Nanobody substitutions at a helical surface of a Solirubrobacter LprI-domain protein

The nanobody covered a mostly helical surface of its target, the lysozyme inhibitor LprI N-terminal domain-containing protein from Solirubrobacter. On this surface, a patch of aromatic and aliphatic side chains was bordered by acidic residues and arginines. All structures and binding effects described here were computed, not measured.

Target sequence: MRWCALVLGLIVVGCGGPDREAFVREANTACRDRAAGQEALGALPTDELLDASTKLYEQELARLKALEPPEKDRAAHARWVRANAEVVEAWRRYAADADSRAARERVLVRFDRAAELAGELGLSQCDG

Starting nanobody sequence: QVQLQESGGGLVQPGGSLRLSCAASGLRFSRYNFGWFRQAPGKEREFVAMIQSGGSYTDYADSVKGRFTISRDNGKNTVYLQMDSLKPEDTAVYYCAAENRFSFYYRDPDSYDSWGQGTQVTVSS

The predicted pose of the binder on its target:
């Protein structure tokens, strides 16, 4: 959480840079929104489900790229973003070949790697 | 390695109830949709019910709608099938199965990656 300091005798209003609480909250919101969107797709025809799922993960990735991690988390955040880019690529391949068991499995494998990295960052809405 | 173990089968009179359990191990439970299938002697394995990994979407075979309820408890890594108003035609071996949460072919047994050994349900007078 960014805190603006108020000093007795001299009122100073300043906000610090990104903090870990804001980073975690914003990351978890992006992941929660994607998960909720995925659940809402329900009974769509398969080709529409795969295209819509791909778009959800693309939207999530864009939000994750835009996050401002604290300095100590910058390297871990970059790895996590790269893993999510691989999830998006796997979704695109699956959408292009809906009957491929291998393409479907690749999505799960890439999702698991991204979830593992999210867990290392403490992102509870992104690690499952 | 993934293991699914069904329990709760048995002999019950028509109109009775049973609750089947499927304990899952060797997997990250949240990564899977779960289905129940059944196979009567001399018949093909048929779809009974499915619950999506998030728990919010379920589907049922027409023959069991309104009588059977699937549920999951992520804290116990267990899937349940509550079977009410049982009929003789429900007599079968019941199988729990797990499939990749990103699969959309949940009525097709071939979409499921892991299967339990089955539990017998017999409905007779």
């Amino acid at each position: 959480m960014r805190w603006c300091a108020l000093v007795l005798g001299l009122i100073v209003v300043g906000c610090g840079g990104p903090d870990r609480e804001a980073f975690v909250r914003e990351a978890n919101t992006a992941c929660r929104d994607r998960a909720a969107g995925q659940e809402a797709l329900g009974a769509l025809p398969t080709d529409e489900l795969l295209d819509a799922s791909t778009k959800l993960y693309e939207q999530e990735l864009a939000r994750l790229k835009a996050l401002e991690p604290p300095e100590k988390d910058r390297a871990a955040h970059a790895r996590w973003v790269r893993a999510n880019a691989e999830v998006v690529e796997a979704w695109r391949r699956y959408a292009a070949d809906a009957d491929s068991r291998a393409a479907r499995e690749r999505v799960l494998v890439r999702f698991d790697r991204a979830a593992e990295l999210a867990g290392e960052l403490g992102l509870s809405q992104c690690d499952g | 390695q993934v293991q699914l173990q069904e329990s709760g089968g048995g002999l019950v009179q028509p109109g009775g109830s049973l609750r089947l359990s499927c304990a899952a191990s060797g997997l990250r439970f949240s990564r899977y949709n779960f289905g129940w299938f059944r196979q009567a002697p001399g018949k093909e394995r048929e779809f009974v019910a499915m619950i999506q990994s998030g728990g919010s979407y379920t589907d049922y075979a027409d023959s069991v709608k309104g009588r059977f309820t699937i549920s999951r408890d992520n804290g116990k890594n267990t899937v349940y099938l509550q079977m009410d108003s049982l009929k003789p035609e429900d007599t079968a071996v019941y199988y729990c199965a797990a499939e990749n949460r990103f699969s959309f072919y949940y009525r097709d047994p071939d979409s499921y990656d892991s299967w339990g050994q089955g539990t017998q349900v017999t409905v007779s007078s």

Residues are numbered sequentially along each chain, not by an antibody scheme. In the starting model, the binder's CDR3 loop lay against target L49, L50, W91, V107, L108 and F111, while CDR1 reached target D112 and CDR2 met target E39. Each design was made from the running best and compared with it.

1. S103G removed the side chain of a CDR3 serine that rested against target R104. The design ranked far worse than the starting sequence. It could not be placed reliably on the target, so contacts offered no explanation, although glycine may have made the loop too flexible.

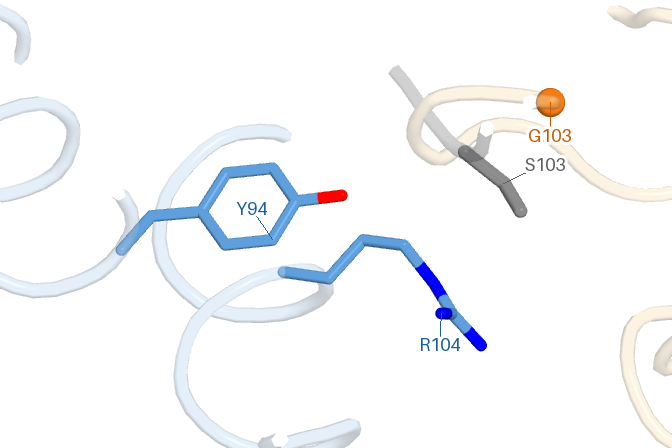
S103G laid onto the earlier pose, with the old side chain in gray, the new residue in orange and target Y94 and R104 in blue. Only one of the repeated predictions is pictured each time, with dashes for its possible hydrogen bonds; only those that persist from model to model count as bonds in the text.

2. F102L replaced a CDR3 phenylalanine that lay among target W91, V107, L108 and F111, its backbone hydrogen-bonded to target Y94. The substitution was predicted to destabilize the complex severely. No dependable binding geometry emerged. Leucine is also hydrophobic, which suggested that the size and flat shape of the ring mattered.

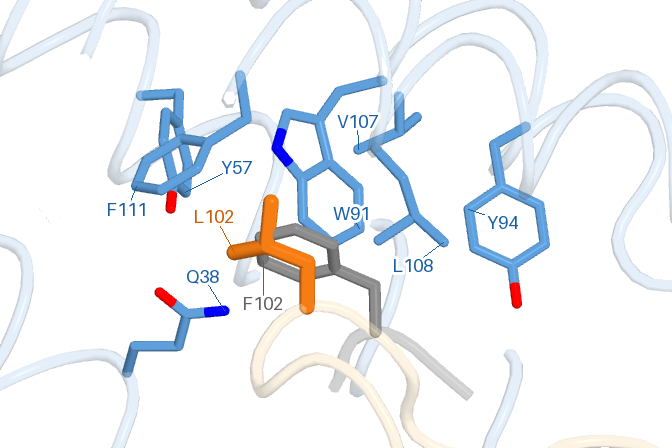
F102L among target W91, Y94, V107, L108 and F111.

3. S103N put a larger amide in place of the CDR3 serine beside target R104. This design underperformed in silico. N103 kept that contact and added a hydrogen bond to R104, but binder N100 lost its bond to the R104 backbone, and binder R31 exchanged its packing against target L108 and D112 for a bond to the target D127 backbone. The extra bulk probably disturbed more than it contributed.

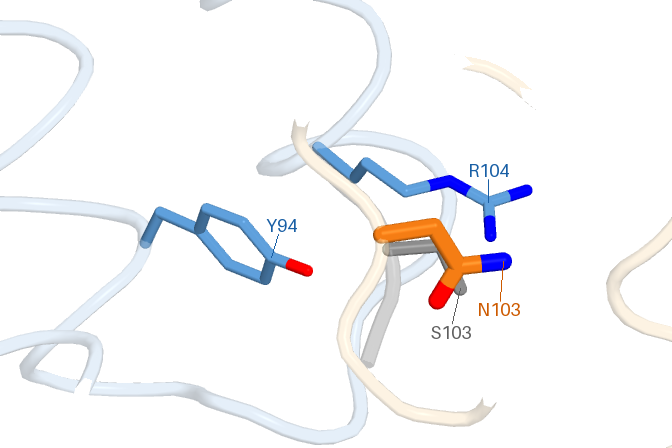
S103N beside target Y94 and R104.

4. F102T + F104Y altered two CDR3 rings, the first seated against target W91, V107, L108 and F111 and the second against target L49 and L50. The design was predicted to bind much more weakly, and its position was uncertain. Loss of the F102 ring was a plausible cause given design 2, but the effect of F104Y was not separated.

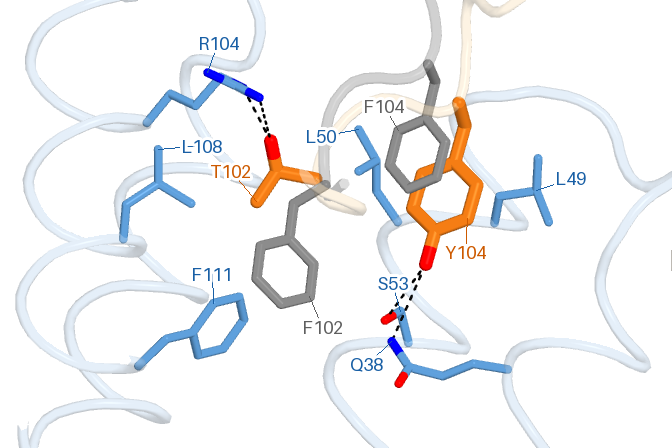
F102T + F104Y with target L49, L50, L108 and F111.

5. R31H + R101W replaced two binder arginines. R31 in CDR1 touched target L108 and formed a salt bridge with target D112. Binder R101 in CDR3 lay against target L108 and F111, bonded to the target G128 backbone and sat near target R34. The pair ranked far worse. No trustworthy pose remained to show whether the lost salt bridge, the bulky tryptophan or both were responsible.

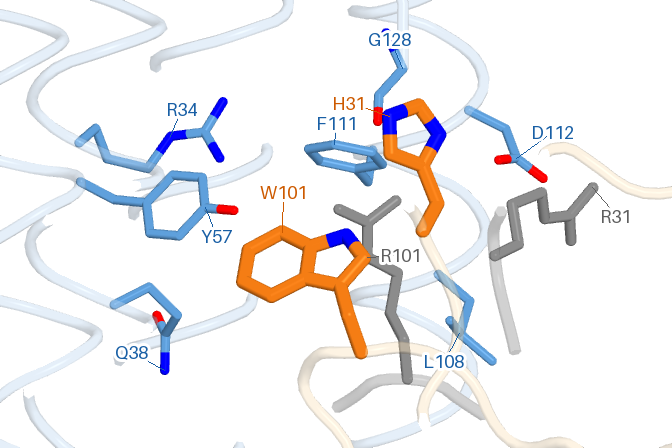
R31H + R101W near target R34, L108, F111, D112 and G128.

6. F102Y added a hydroxyl to the CDR3 ring that contacted target W91, V107, L108 and F111. The change was expected to hurt binding. Y102 hydrogen-bonded to target R34 and Y57 and packed against target Q38, Y57 and F111, while binder R31 traded its salt bridge with target D112 for one with D127. The hydroxyl apparently drew the ring toward polar partners at the expense of its hydrophobic fit.

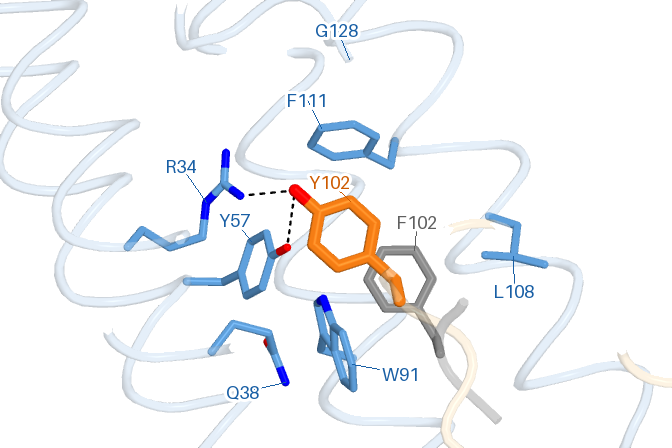
F102Y with target R34, Q38, Y57, W91 and F111.

7. R101Q neutralized the CDR3 arginine that touched target L108, F111 and G128 and lay close to the positive charge of target R34. The design outperformed the starting sequence in silico and became the running best. Q101 only grazed L108 and F111, so relief of charge repulsion probably outweighed the lost contacts. Tryptophan had also removed this charge in design 5, but with greater bulk and alongside R31H.

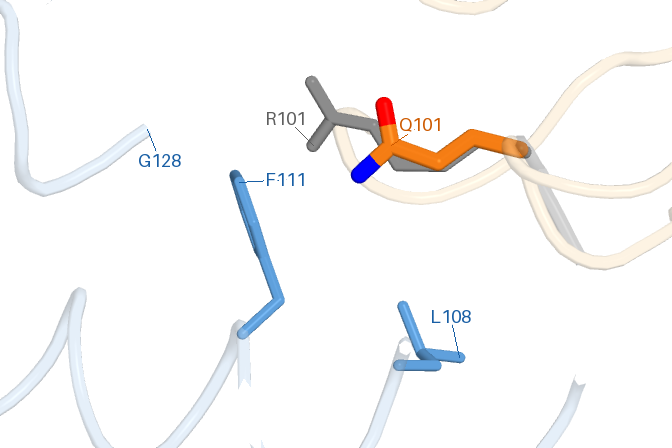
R101Q beside target L108, F111 and G128.

8. R28W + F102Y changed a CDR1 arginine in marginal contact with target D112 and D127, together with the CDR3 ring in the hydrophobic patch. It ranked far worse than the running best and had no reliable placement. F102Y had been unfavorable alone, and the larger drop here could have reflected R28W or the Q101 background.

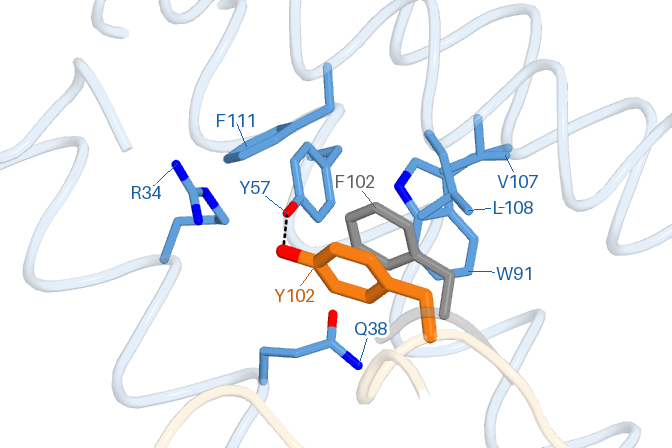
F102Y from this pair, with target R34, Y57, W91, L108 and F111.

9. F102D + F104H introduced an acid and a polar ring into CDR3, where F102 contacted target W91, V107, L108 and F111 and F104 now touched target L49, L50 and W91. Strong destabilization of the complex was predicted. The model gave no settled pose. Burying a charge among nonpolar groups is costly, which made D102 a likely contributor, though H104 may have added to the loss.

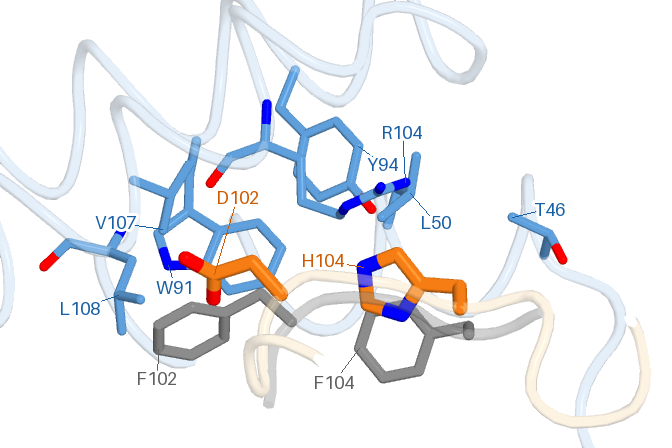
F102D + F104H laid onto the earlier pose, with target L50, W91, V107 and L108.

10. G55P placed proline at a CDR2 glycine that only brushed target E39. The design was predicted to bind more weakly. P55 made similarly faint contact, so the contacts did not explain the result. Proline may have strained the turn that presented binder G54 and S56 to E39.

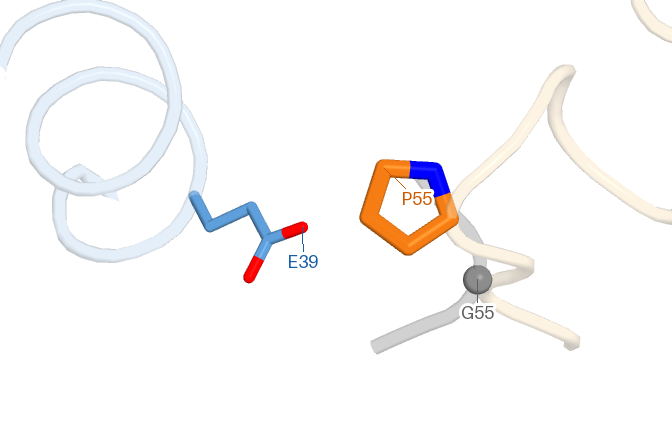
G55P next to target E39.

11. N100Y + D113N changed CDR3 residues near both ends of the loop. N100 packed against target R104 and L108 and bonded to the R104 backbone, while D113 formed a salt bridge with target R101. The design underperformed by a wide margin in silico. The binder shifted, leaving Y100 against target R34, F111 and G128, N113 without a stable partner, and binder R31 without its salt bridge to target D112. Tyrosine may have been too large for the original site, although its effect was not isolated.

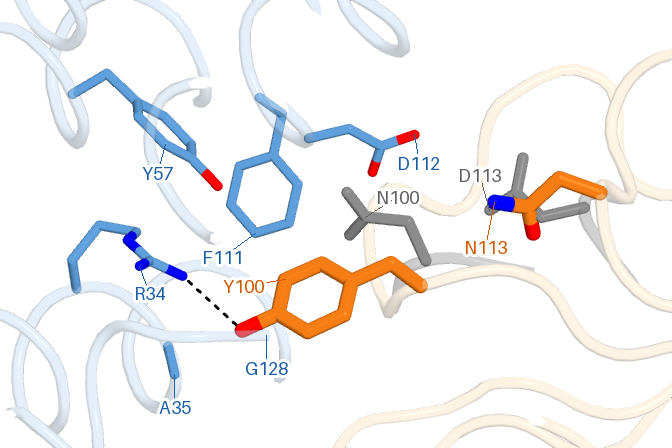
N100Y + D113N, with the old binder laid onto the new pose near target R34, F111, D112 and G128.

12. F104L substituted a branched aliphatic side chain for the CDR3 ring lying against target L49, L50 and W91. It ranked worse. L104 retained L49 and L50 and reached target T46 but no longer met W91, suggesting that the ring filled this site better.

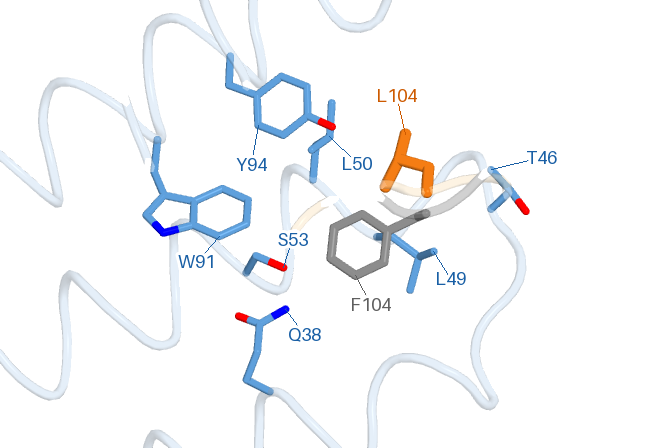
F104L with target T46, L49, L50 and W91.

13. N100Q + D113A lengthened the CDR3 amide beside target R104 and L108 and removed the acid paired with target R101. Predicted binding was essentially unchanged, and the pair was not carried forward. Q100 touched L108 and bonded through its backbone to R104, while A113 had no consistent contact. New interactions elsewhere, including a salt bridge from binder E99 to target R104, may have offset the lost one.

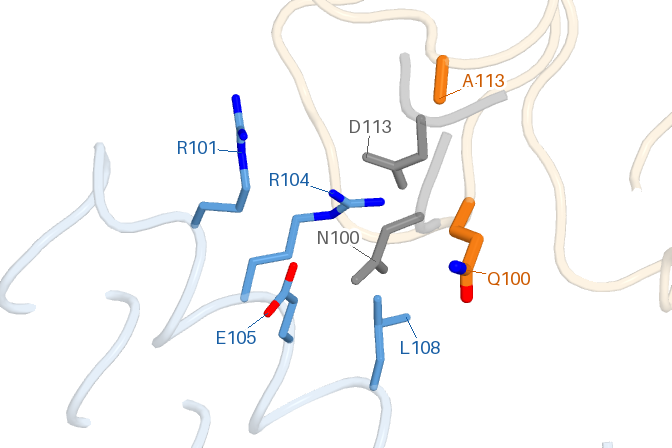
N100Q + D113A near target R101, R104 and L108.

14. Y32L + S103Y replaced a CDR1 tyrosine in light contact with target L108 and enlarged the CDR3 serine against target R104. The combination was expected to hurt binding greatly, and no credible complex was obtained. Crowding at position 103 would be consistent with design 3, but Y32L could also have contributed.

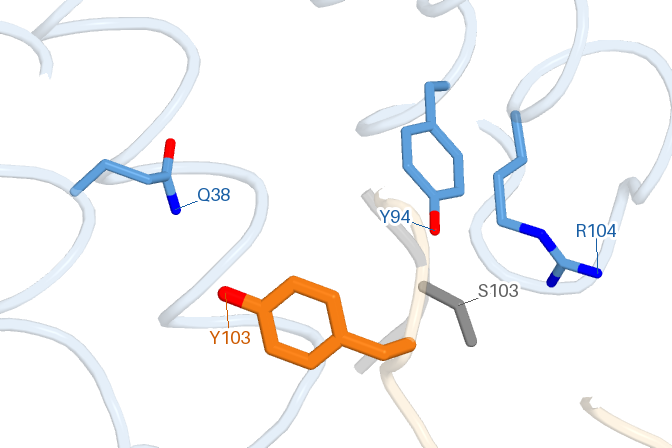
S103Y laid onto the earlier pose, with target Q38, Y94 and R104.

15. F104M put a flexible side chain in place of the CDR3 ring contacting target L49, L50 and W91. Weaker binding was predicted. M104 kept these partners and added target T46, so lost contacts did not account for the outcome. Together with F104L, the result suggested a preference for a rigid aromatic surface.

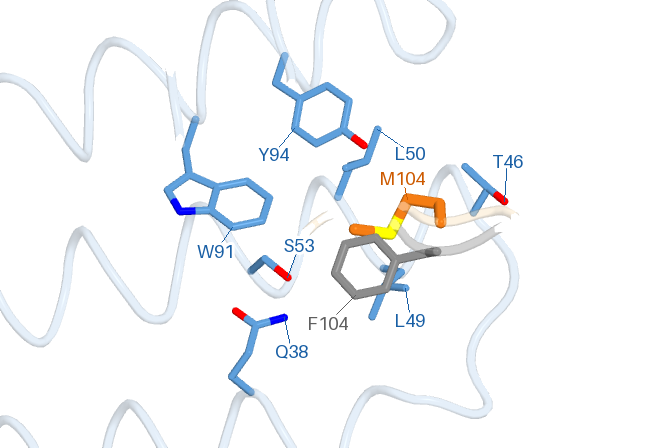
F104M with target T46, L49, L50 and W91.

16. N100D + Y105R introduced opposite charges into CDR3, where N100 lay against target R104 and L108, and Y105 touched target T46 and hydrogen-bonded to target D99. The pair was predicted to stabilize the complex and joined R101Q in the running best. D100 kept its packing and formed a salt bridge with R104, and R105 formed one with D99. Binder Y57 and F104 also gained contact with target A43 and Q38, respectively. Charge complementarity was the likely benefit, but neither substitution could be credited alone.

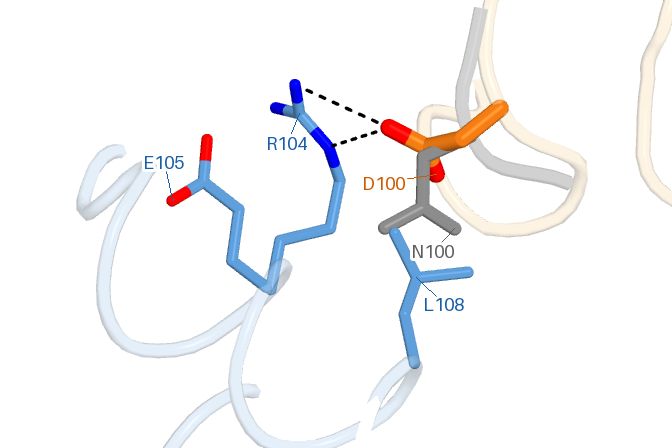
N100D beside target R104, E105 and L108.

17. Q52S shortened a CDR2 glutamine that leaned against target E39. The design was predicted to bind more tightly and became the running best. S52 hydrogen-bonded to E39, and its small hydroxyl probably suited the carboxylate better than the packing of a longer side chain had.

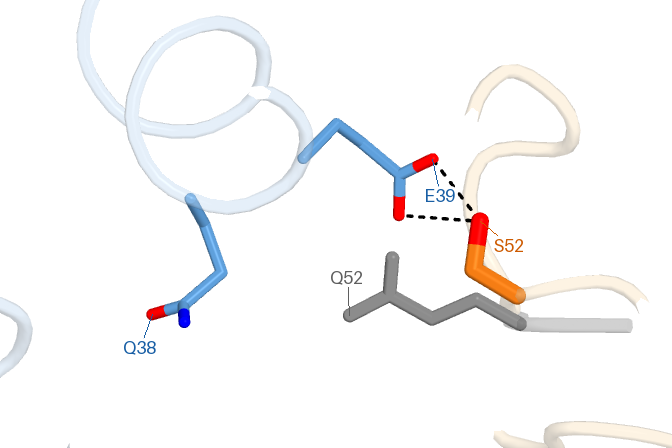
Q52S next to target Q38 and E39.

The best design overall carried Q52S + N100D + R101Q + Y105R. It ranked far better than the starting nanobody, and its interface was predicted with confidence.

Final nanobody sequence: QVQLQESGGGLVQPGGSLRLSCAASGLRFSRYNFGWFRQAPGKEREFVAMISSGGSYTDYADSVKGRFTISRDNGKNTVYLQMDSLKPEDTAVYYCAAEDQFSFRYRDPDSYDSWGQGTQVTVSS

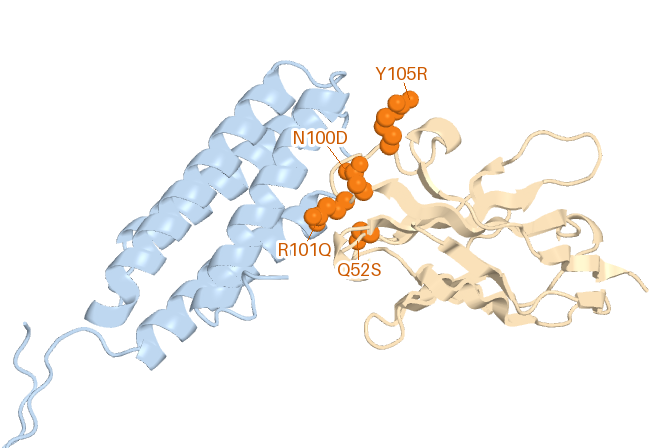
The final complex, with the target in pale blue, the binder in pale orange and the side chains that differ from the start as orange spheres.

For this target, the predictions favored a hydrophobic core built on two binder phenylalanines, with F102 against target W91, V107, L108 and F111, and F104 against target Q38, L49, L50 and W91. Every design that replaced either ring ranked worse, even when the substitution was conservative. Between them, serine was preferred at position 103, probably because it is small without being as flexible as glycine.

Around that core, the predictions favored polar groups matched to the target's charges. These included neutral glutamine at binder position 101, where arginine had approached target R34, and small CDR2 residues (S52, G54, G55 and S56) offering hydrogen bonds to target E39. Binder D100 and R105 were favored as a pair, although of their salt bridges only that from D100 to target R104 was evident in the final model. That model also retained binder R31 opposite target D112 and binder D113 opposite target R101, though the latter was dispensable alongside N100Q. On the same computed evidence, a binder should avoid positive charge near target R34, proline at position 55, glycine or added bulk at position 103, and new hydrogen bonds gained at the cost of the phenylalanine packing.